A binder for this site on the SWIM zinc finger from Clostridium has a mixed surface to cover. Aromatic and aliphatic side chains line a helix, with charged residues among them and a strand alongside, so burying the oily parts risks stripping water from polar neighbors. All structures and binding effects described here are computed estimates, and none has been tested experimentally.

Target sequence: MLEISTDASSKNEKPYCLIGFVVLEDNSIIKKDVEEVDLSKEVIEKRINETIYLELRSVVFALEYLANNNSNEEEIKIYNDNTTVIYILNRLFRNKRKITKIEQILKAELKNAKDMISRIGTVKFKYINSKDNKAHKTLENYRKACEVYTKFILLRKWEEDIKDLKIENINEEEFIVTTIKGNKFRVNLENNMCTCKYFYYNRETCKHIIACKRYK

Starting minibinder, 66 residues: SKAIRMLKPLLELLKEQVHMVSEEEAKKALKEHYNFLKNAFGTPKEEKEYKEAYEKYEKELEEAYQ

The predicted pose of the binder on its target:
């Protein structure tokens, strides 16, 4: 039996929108994956709740994995913590007399889901409480991984900022660094310290320290 | 794999920053990220491939500092 947890996440900062899944086989995790995605043109234009779109996309993402990895005779359960998405998926193959407005907007995604399920075989969709959703941590870990990149991207800005700093020796180990705005910071290279707020809060080498190391 | 694909962007950022970051600091950052990604996204099947990618990237980083 394969059990797949699916989840989506959106935030006001990069990475904005994530989808992901975790696959268990006999209680062992055999796959985890995450992708950054954009909202569809229809979702943006129709101004529907992005959460329903993203959670459906997370299920389609899992279905694509299953379709490409030959899960042919085992029972497959796919979990998601959005009740609307689960409702829509559970009626996907019924003789349709009434298509909801949301289903019309999500027509492309639902067609993809139908195509993937046809290649996989029998799939069951089940609601899971958010706190029990194993995919949540996978998305969280992806965001944590991205924070590492933010630090090194900041160094690009510092490379430019350093060009505008004025550096003066106080003595062999101490410097005054003056910014273009006239702010002054004291740097000590013997103990790798600076009086700026970045150093105060992070206890990490700041642009003022780097500039002084280059000056010397 | 996904873990390998996430390690390479850090390598490229570090190679870009050889004048801002010491070789020791860059190698530490690469190793810490490798270990985090392995634990967060890795599976036992992928462990050898992932380690080989890390070793290749560490060598590329060393070459960037020469």
């Amino acid at each position: 039996m394969l059990e797949i947890s699916t989840d989506a996440s959106s935030k006001n900062e990069k990475p904005y929108c994530l989808i992901g899944f975790v696959v268990l086989e006999d209680n062992s995790i055999i796959k985890k994956d995450v992708e950054e995605v954009d909202l569809s043109k229809e979702v943006i234009e129709k101004r529907i709740n992005e959460t329903i779109y993203l959670e459906l996309r997370s299920v389609v993402f899992a279905l694509e994995y299953l379709a490409n990895n030959n899960s042919n005779e085992e029972e497959i359960k796919i979990y998601n913590d959005n009740t609307t998405v689960i409702y829509i998926l559970n009626r996907l193959f019924r003789n349709k007399r009434k298509i909801t407005k949301i289903e019309q907007i999500l027509k492309a995604e639902l067609k993809n889901a139908k195509d993937m399920i046809s290649r996989i075989g029998t799939v069951k969709f089940k609601y899971i409480n958010s706190k029990d959703n194993k995919a949540h941590k996978t998305l969280e870990n992806y965001r944590k991984a991205c924070e590492v990149y933010t630090k090194f991207i900041l160094l690009r800005k510092w490379e430019e900022d350093i060009k505008d700093l004025k550096i003066e020796n106080i003595n062999e180990e101490e410097f005054i660094v003056t910014t273009i705005k006239g702010n002054k910071f004291r740097v000590n290279l013997e103990n790798n310290m600076c009086t700026c707020k970045y150093f105060y809060y992070n206890r990490e080498t700041c642009k003022h320290i780097i500039a002084c190391k280059r000056y010397k | 794999s996904k873990a390998i694909r996430m390690l390479k962007p850090l390598l490229e950022l570090l190679k870009e920053q050889v004048h801002m970051v010491s070789e020791e600091e860059a190698k530490k950052a690469l190793k810490e990220h490798y270990n985090f990604l392995k634990n967060a996204f890795g599976t036992p099947k992928e462990e050898k491939e992932y380690k080989e990618a890390y070793e290749k990237y560490e060598k590329e980083l060393e070459e960037a500092y020469q």

The binder's first helix lays Met6, Leu10 and Leu13 along target Tyr142, Tyr149 and Phe152, while its second brings His33 and Phe36 against target Ala145. Each candidate is compared with the parent, the best design so far, and every substitution is in the binder.

The first candidate, Glu16→Gln with Phe36→Tyr, is strongly favored by the calculation. In the first helix, Glu16 forms a salt bridge with target Arg156, which Gln16 only grazes. In the second, Tyr36 keeps the phenylalanine's contacts with target Asn141, Lys144 and Ala145 and adds Val148. Binder Lys2 also gains a salt bridge to target Asp33, and binder Gln17 and His33 gain hydrogen bonds to the target backbone. Better overall seating may outweigh the lost charge pair, but neither substitution can be credited alone. This becomes the parent.

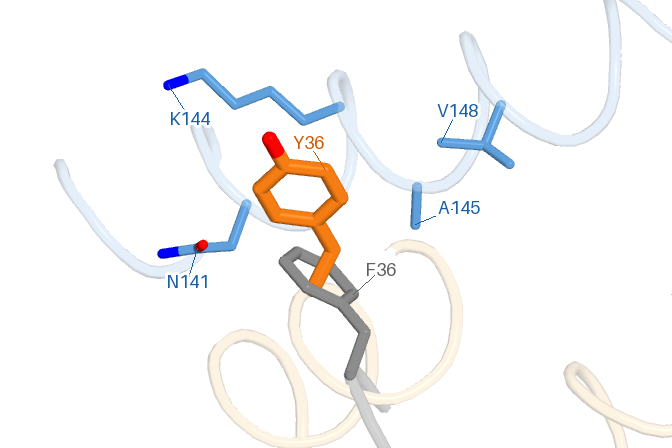
Phe36→Tyr, with the old side chain gray, the new one orange, and target Asn141, Lys144, Ala145 and Val148 blue. The close-ups each come from a single predicted structure, whose polar contacts are dashed; the text counts only contacts that most of the models share.

Gln17→Asp with Ala40→Gln is far less likely to bind, by the model. In the parent, Gln17 hydrogen-bonds to the backbone of target Phe152, and Ala40, in the second helix, sits against target Asn141 and Tyr142. The candidate cannot be placed reliably, so its contacts are unknown. A charge beside hydrophobic residues and crowding at position 40 are both plausible causes.

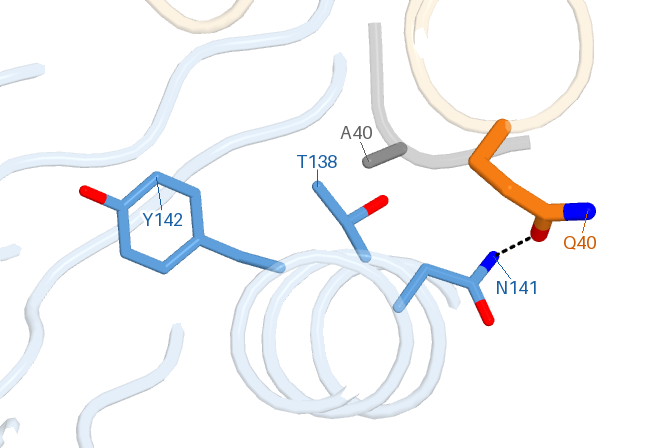
Ala40→Gln beside target Thr138, Asn141 and Tyr142.

Combining Pro9→Glu, Gln17→Leu and Tyr36→Phe is predicted to boost binding. Leu17 gives up the glutamine's hydrogen bond but lies against target Phe152, Leu155 and Arg156, whose ring and hydrocarbon portions should suit leucine. Glu9 has less contact with target Tyr149 than proline does, although removing a proline may steady the first helix. Phe36 touches the same residues as Tyr36. The contributions cannot be separated, and all three substitutions pass into the new parent, along with Gln16.

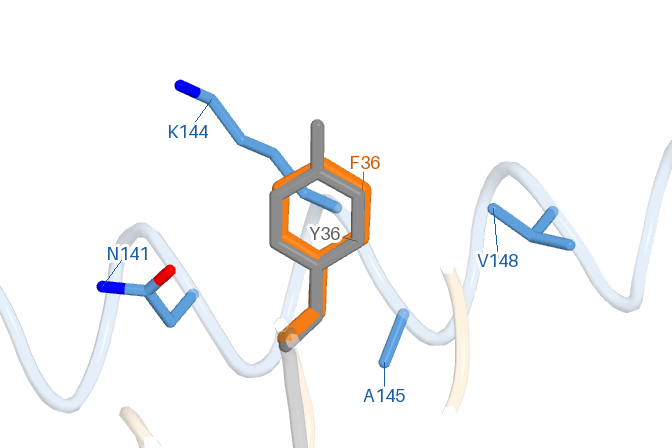
Tyr36→Phe among target Asn141, Lys144, Ala145 and Val148.

His33→Tyr, Phe36→Leu and Phe41→Leu, all in the second helix, leave predicted binding about the same. Tyr33 trades a hydrogen bond to the backbone of target Ala145 for contact with Tyr149. Leu36 no longer reaches target Val148, while Leu41 preserves the contacts with target Asp33, Val34 and Tyr142. Aromatic rings appear dispensable at positions 36 and 41, but without a gain the parent stays.

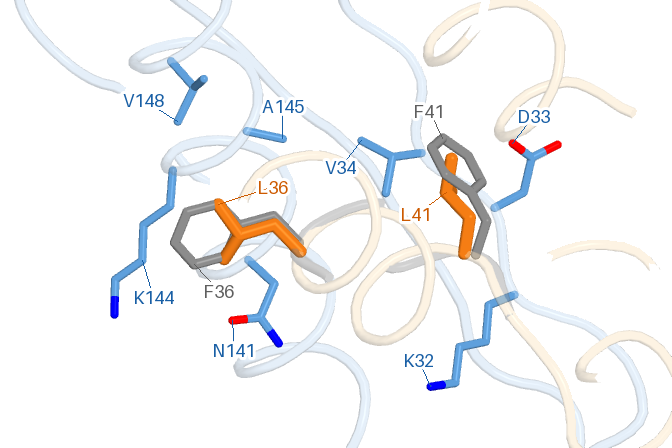
Phe36→Leu and Phe41→Leu, with target Asp33, Val34, Asn141, Ala145 and Val148.

Met20→Arg with Phe36→Tyr performs much like the parent in silico. In the loop after the first helix, Met20 touches target Glu159. Arginine turns this into a salt bridge but also approaches the positive charge of target Arg214, so attraction and repulsion may cancel. Tyr36 finds no new partner, and neither substitution is kept.

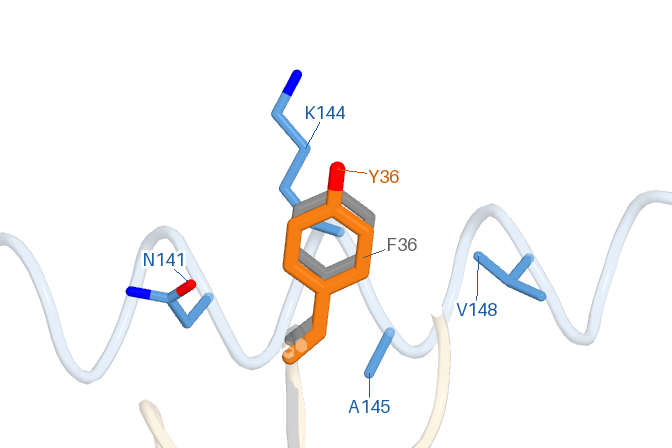
Phe36→Tyr facing target Asn141, Lys144, Ala145 and Val148.

Together, Lys2→Trp, Phe36→Val and Asn39→Thr are predicted to destabilize the complex greatly. Near the binder's N-terminus, Lys2 pairs with target Asp33 and hydrogen-bonds to the backbone of Val34. Tryptophan loses both, instead bonding to the backbone of target Lys32 and leaning on Thr138 and Tyr142. Val36 loses target Asn141 and Val148, and Thr39 drops the asparagine's links to target Lys32 and Asn141. A disturbed hold on the target strand may explain much of the loss, though no substitution is isolated.

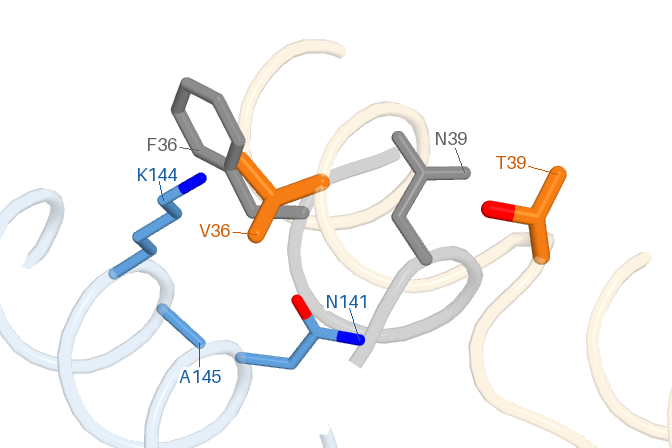
Phe36→Val and Asn39→Thr near target Asn141, Lys144 and Ala145, with the parent overlaid on the new pose.

The candidate carrying Met6→Val, Leu13→Tyr and Phe36→Asn underperforms in silico. The short Val6 cannot maintain methionine's contact with target Tyr142. Tyr13 still meets target Tyr149, Ile153 and Arg156 but loses Phe152, and Asn36 retains only target Lys144 and Ala145. Each position gives up some packing, which probably adds up to a poorer fit, and the parent stands.

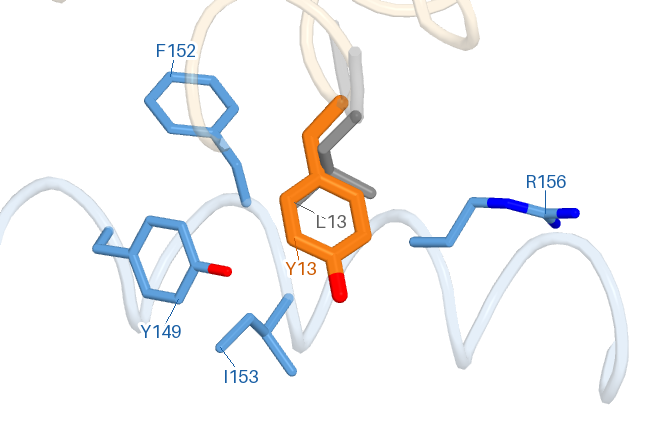
Leu13→Tyr with target Tyr149, Phe152, Ile153 and Arg156.

Glu9→Lys, Phe36→Ser and Lys38→Gly are, as a set, neither favored nor disfavored by the calculation. Lys9 rests more fully on target Tyr149 than glutamate does, while Ser36 keeps only target Ala145. The backbones of binder Gly38 and Gly42 gain hydrogen bonds to target Lys32, as binder Asn39 loses its own. Either these gains offset the missing ring or position 36 matters less than its contacts suggest. The set is not carried forward.

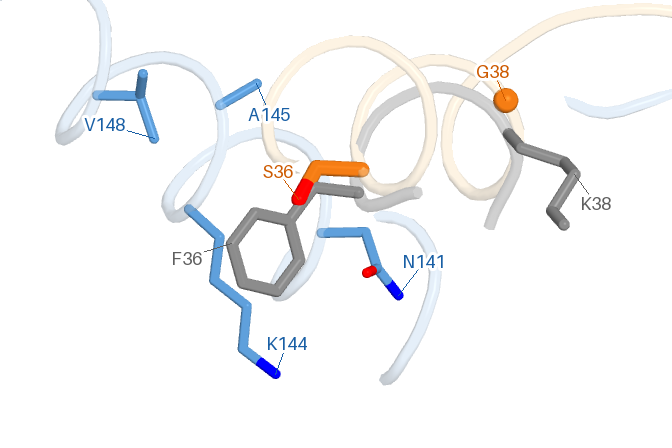
Phe36→Ser and Lys38→Gly, shown with target Asn141, Lys144, Ala145 and Val148.

With His33→Tyr, Phe36→Tyr and Pro44→Lys, the design is about as likely to bind as the parent, by the model. Tyr33 again exchanges the hydrogen bond to target Ala145 for contact with Tyr149, and Tyr36 keeps the same neighbors. Pro44, in the third helix, touches target Ile29, whereas lysine finds no lasting partner, suggesting that this peripheral contact contributes little.

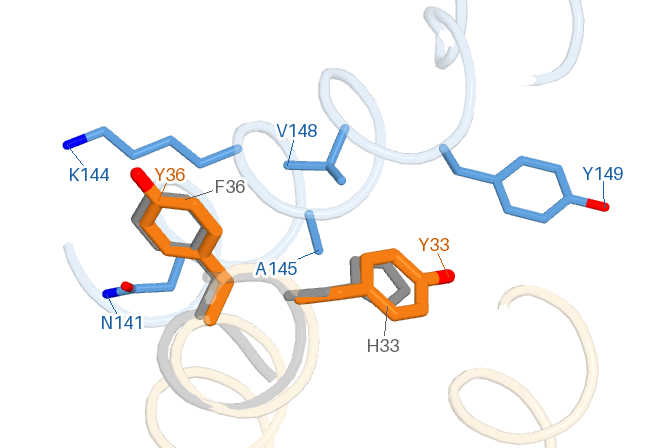
Phe36→Tyr and His33→Tyr along target Asn141, Lys144, Ala145, Val148 and Tyr149.

Phe36→Leu with Phe41→Leu makes no clear difference to the predicted stability of the complex. Leu41 again covers target Asp33, Val34 and Tyr142. Leu36 lets go of target Val148, which binder Glu32 picks up, and binder Glu25 pairs with target Lys151. The earlier candidate with these leucines differs only by Tyr33 and fares the same, so that tyrosine appears neutral in this setting.

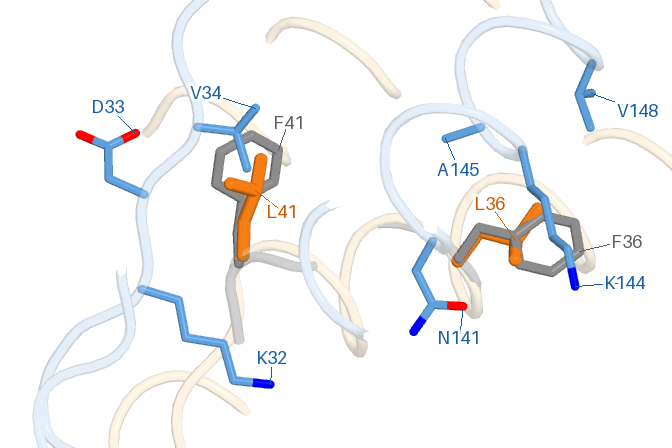
Phe36→Leu and Phe41→Leu beside target Lys32, Asp33, Val34, Lys144 and Val148.

Leu10→Met, His33→Tyr and Phe41→Leu together roughly match the parent in silico. In the first helix, Leu10 touches target Tyr149, and the longer methionine also reaches Phe152. Tyr33 and Leu41 behave as before. The added contact brings no evident gain, perhaps because holding a flexible methionine still has its own cost. The parent is unchanged.

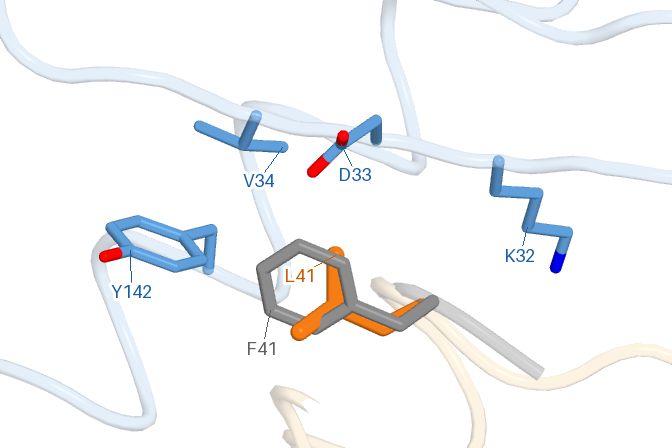
Phe41→Leu with target Lys32, Asp33, Val34 and Tyr142.

Pairing Leu10→Ile with Ala40→Leu is predicted to diminish binding. Ile10 keeps target Tyr149 and adds Val148. Leu40 keeps target Tyr142 but leaves Asn141 for Lys32, Val34 and Thr138. Meanwhile, binder His33 and Asn39 lose their hydrogen bonds to the target. The larger side chain at position 40 may push the second helix out of place, which would show how new contacts can come with a worse fit.

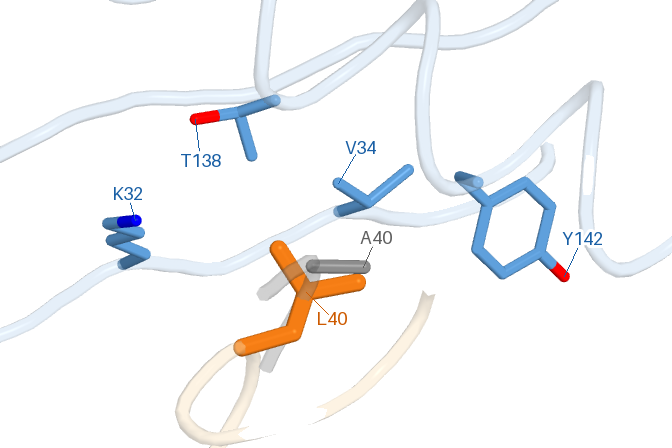
Ala40→Leu among target Lys32, Val34, Thr138 and Tyr142, with the parent superimposed on the new pose.

Lys38→Leu with Ala40→Gln is strongly disfavored by the calculation. Lys38 only brushes target Lys32, so leucine forfeits little direct contact. Gln40 hydrogen-bonds to target Asn141 and, through its backbone, to Lys32, but loses Tyr142. Along the same helix, binder His33 loses its hydrogen bond to target Ala145, binder Leu37 its contact with that residue, and binder Phe36 its contact with target Val148. Crowding at position 40 would fit all the candidates that enlarge it, although each has a second substitution.

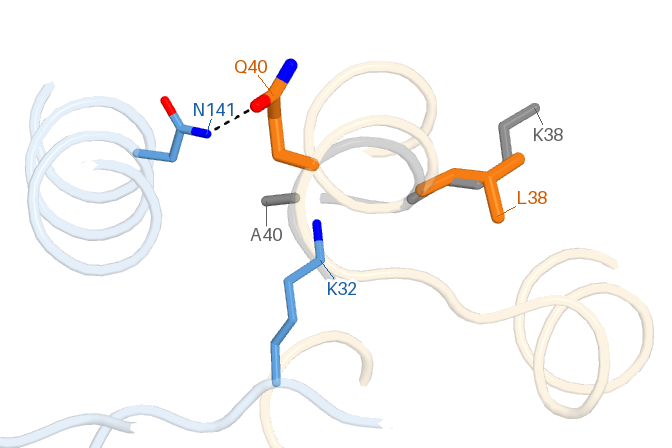
Ala40→Gln and Lys38→Leu near target Lys32 and Asn141, with the parent laid over the new pose.

A candidate with Leu17→Glu, Phe36→Asp and Asn39→Asp is less likely to bind, by the model. Glu17 stays beside target Arg156 without forming a salt bridge and loses Phe152 and Leu155. Asp36 loses target Asn141 and Val148, while Asp39 preserves the asparagine's contacts. The likely cost is replacing hydrophobic packing with carboxylates, which are hard to take out of water.

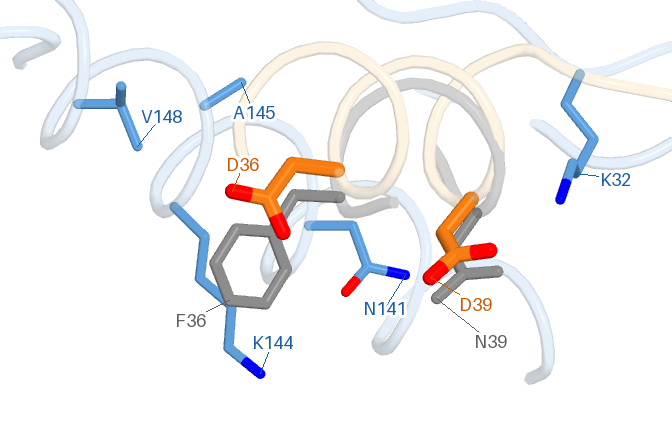
Phe36→Asp and Asn39→Asp with target Lys32, Asn141, Lys144, Ala145 and Val148.

His33→Tyr, Lys38→Glu and Pro44→Lys are predicted neither to boost nor to diminish binding. Tyr33 makes its usual exchange, and Lys44 again loses target Ile29. Glu38 might be expected to attract target Lys32, but its contact is as marginal as the lysine's, which may be why reversing the charge brings no apparent benefit. The parent is retained.

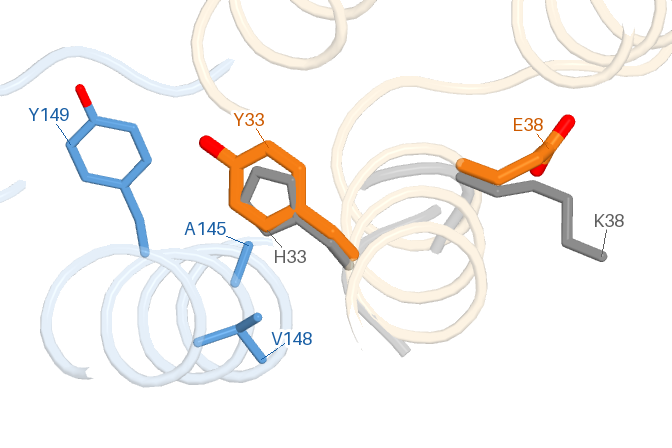
His33→Tyr and Lys38→Glu, shown with target Ala145, Val148 and Tyr149.

Glu32→Tyr with Phe36→Tyr comes out level with the parent in silico. Position 32, in the second helix, only skims target Val148 with either side chain, and Tyr36 repeats the phenylalanine's contacts. Neither the added ring nor the added hydroxyl seems to find useful new surface, and neither is kept.

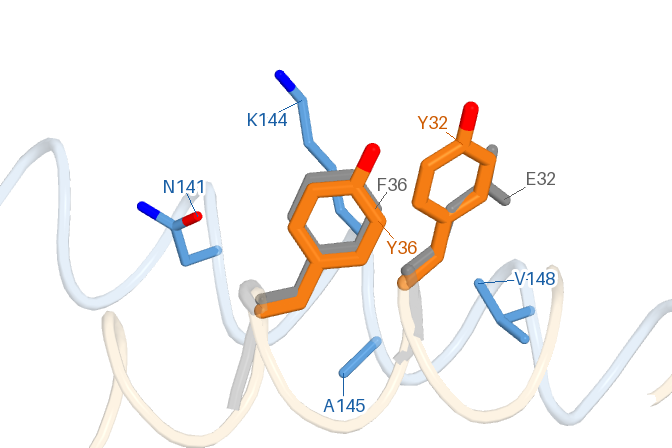
Phe36→Tyr and Glu32→Tyr beside target Asn141, Lys144, Ala145 and Val148.

The best design overall is therefore the third candidate, which differs from the start by Pro9→Glu, Glu16→Gln and Gln17→Leu. The calculation favors it strongly over the start, and its interface is modeled with confidence, with binder Gln16 hydrogen-bonded to target Arg156.

Final sequence: SKAIRMLKELLELLKQLVHMVSEEEAKKALKEHYNFLKNAFGTPKEEKEYKEAYEKYEKELEEAYQ

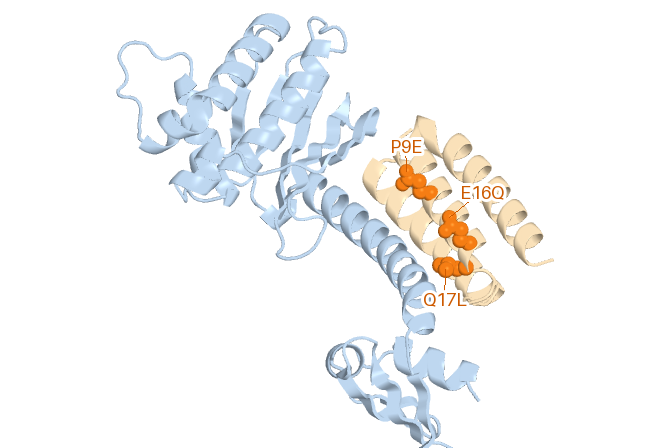
The final complex, with the target pale blue, the binder pale orange, and the side chains that differ from the start as orange spheres.

The predictions favor a hydrophobic face on the binder's first helix, with Met6, Leu10, Leu13, Leu14 and Leu17 covering target Tyr142, Tyr149, Phe152 and Leu155, and a neutral, polar Gln16 at its edge. At the target strand, they favor keeping binder Lys2 paired with target Asp33, along with hydrogen bonds from the binder's backbone to target Lys32. In the binder's second helix, position 40 appears to need a side chain as small as alanine. Position 33 accepts histidine or tyrosine, 41 phenylalanine or leucine, and 36 phenylalanine, tyrosine, leucine or, in one combination, serine.

Since the substitutions come in groups, the warnings are also inferences. The predictions argue against bulk at binder position 40, an acid at 17, tryptophan in place of Lys2, and giving up several hydrophobic contacts at once.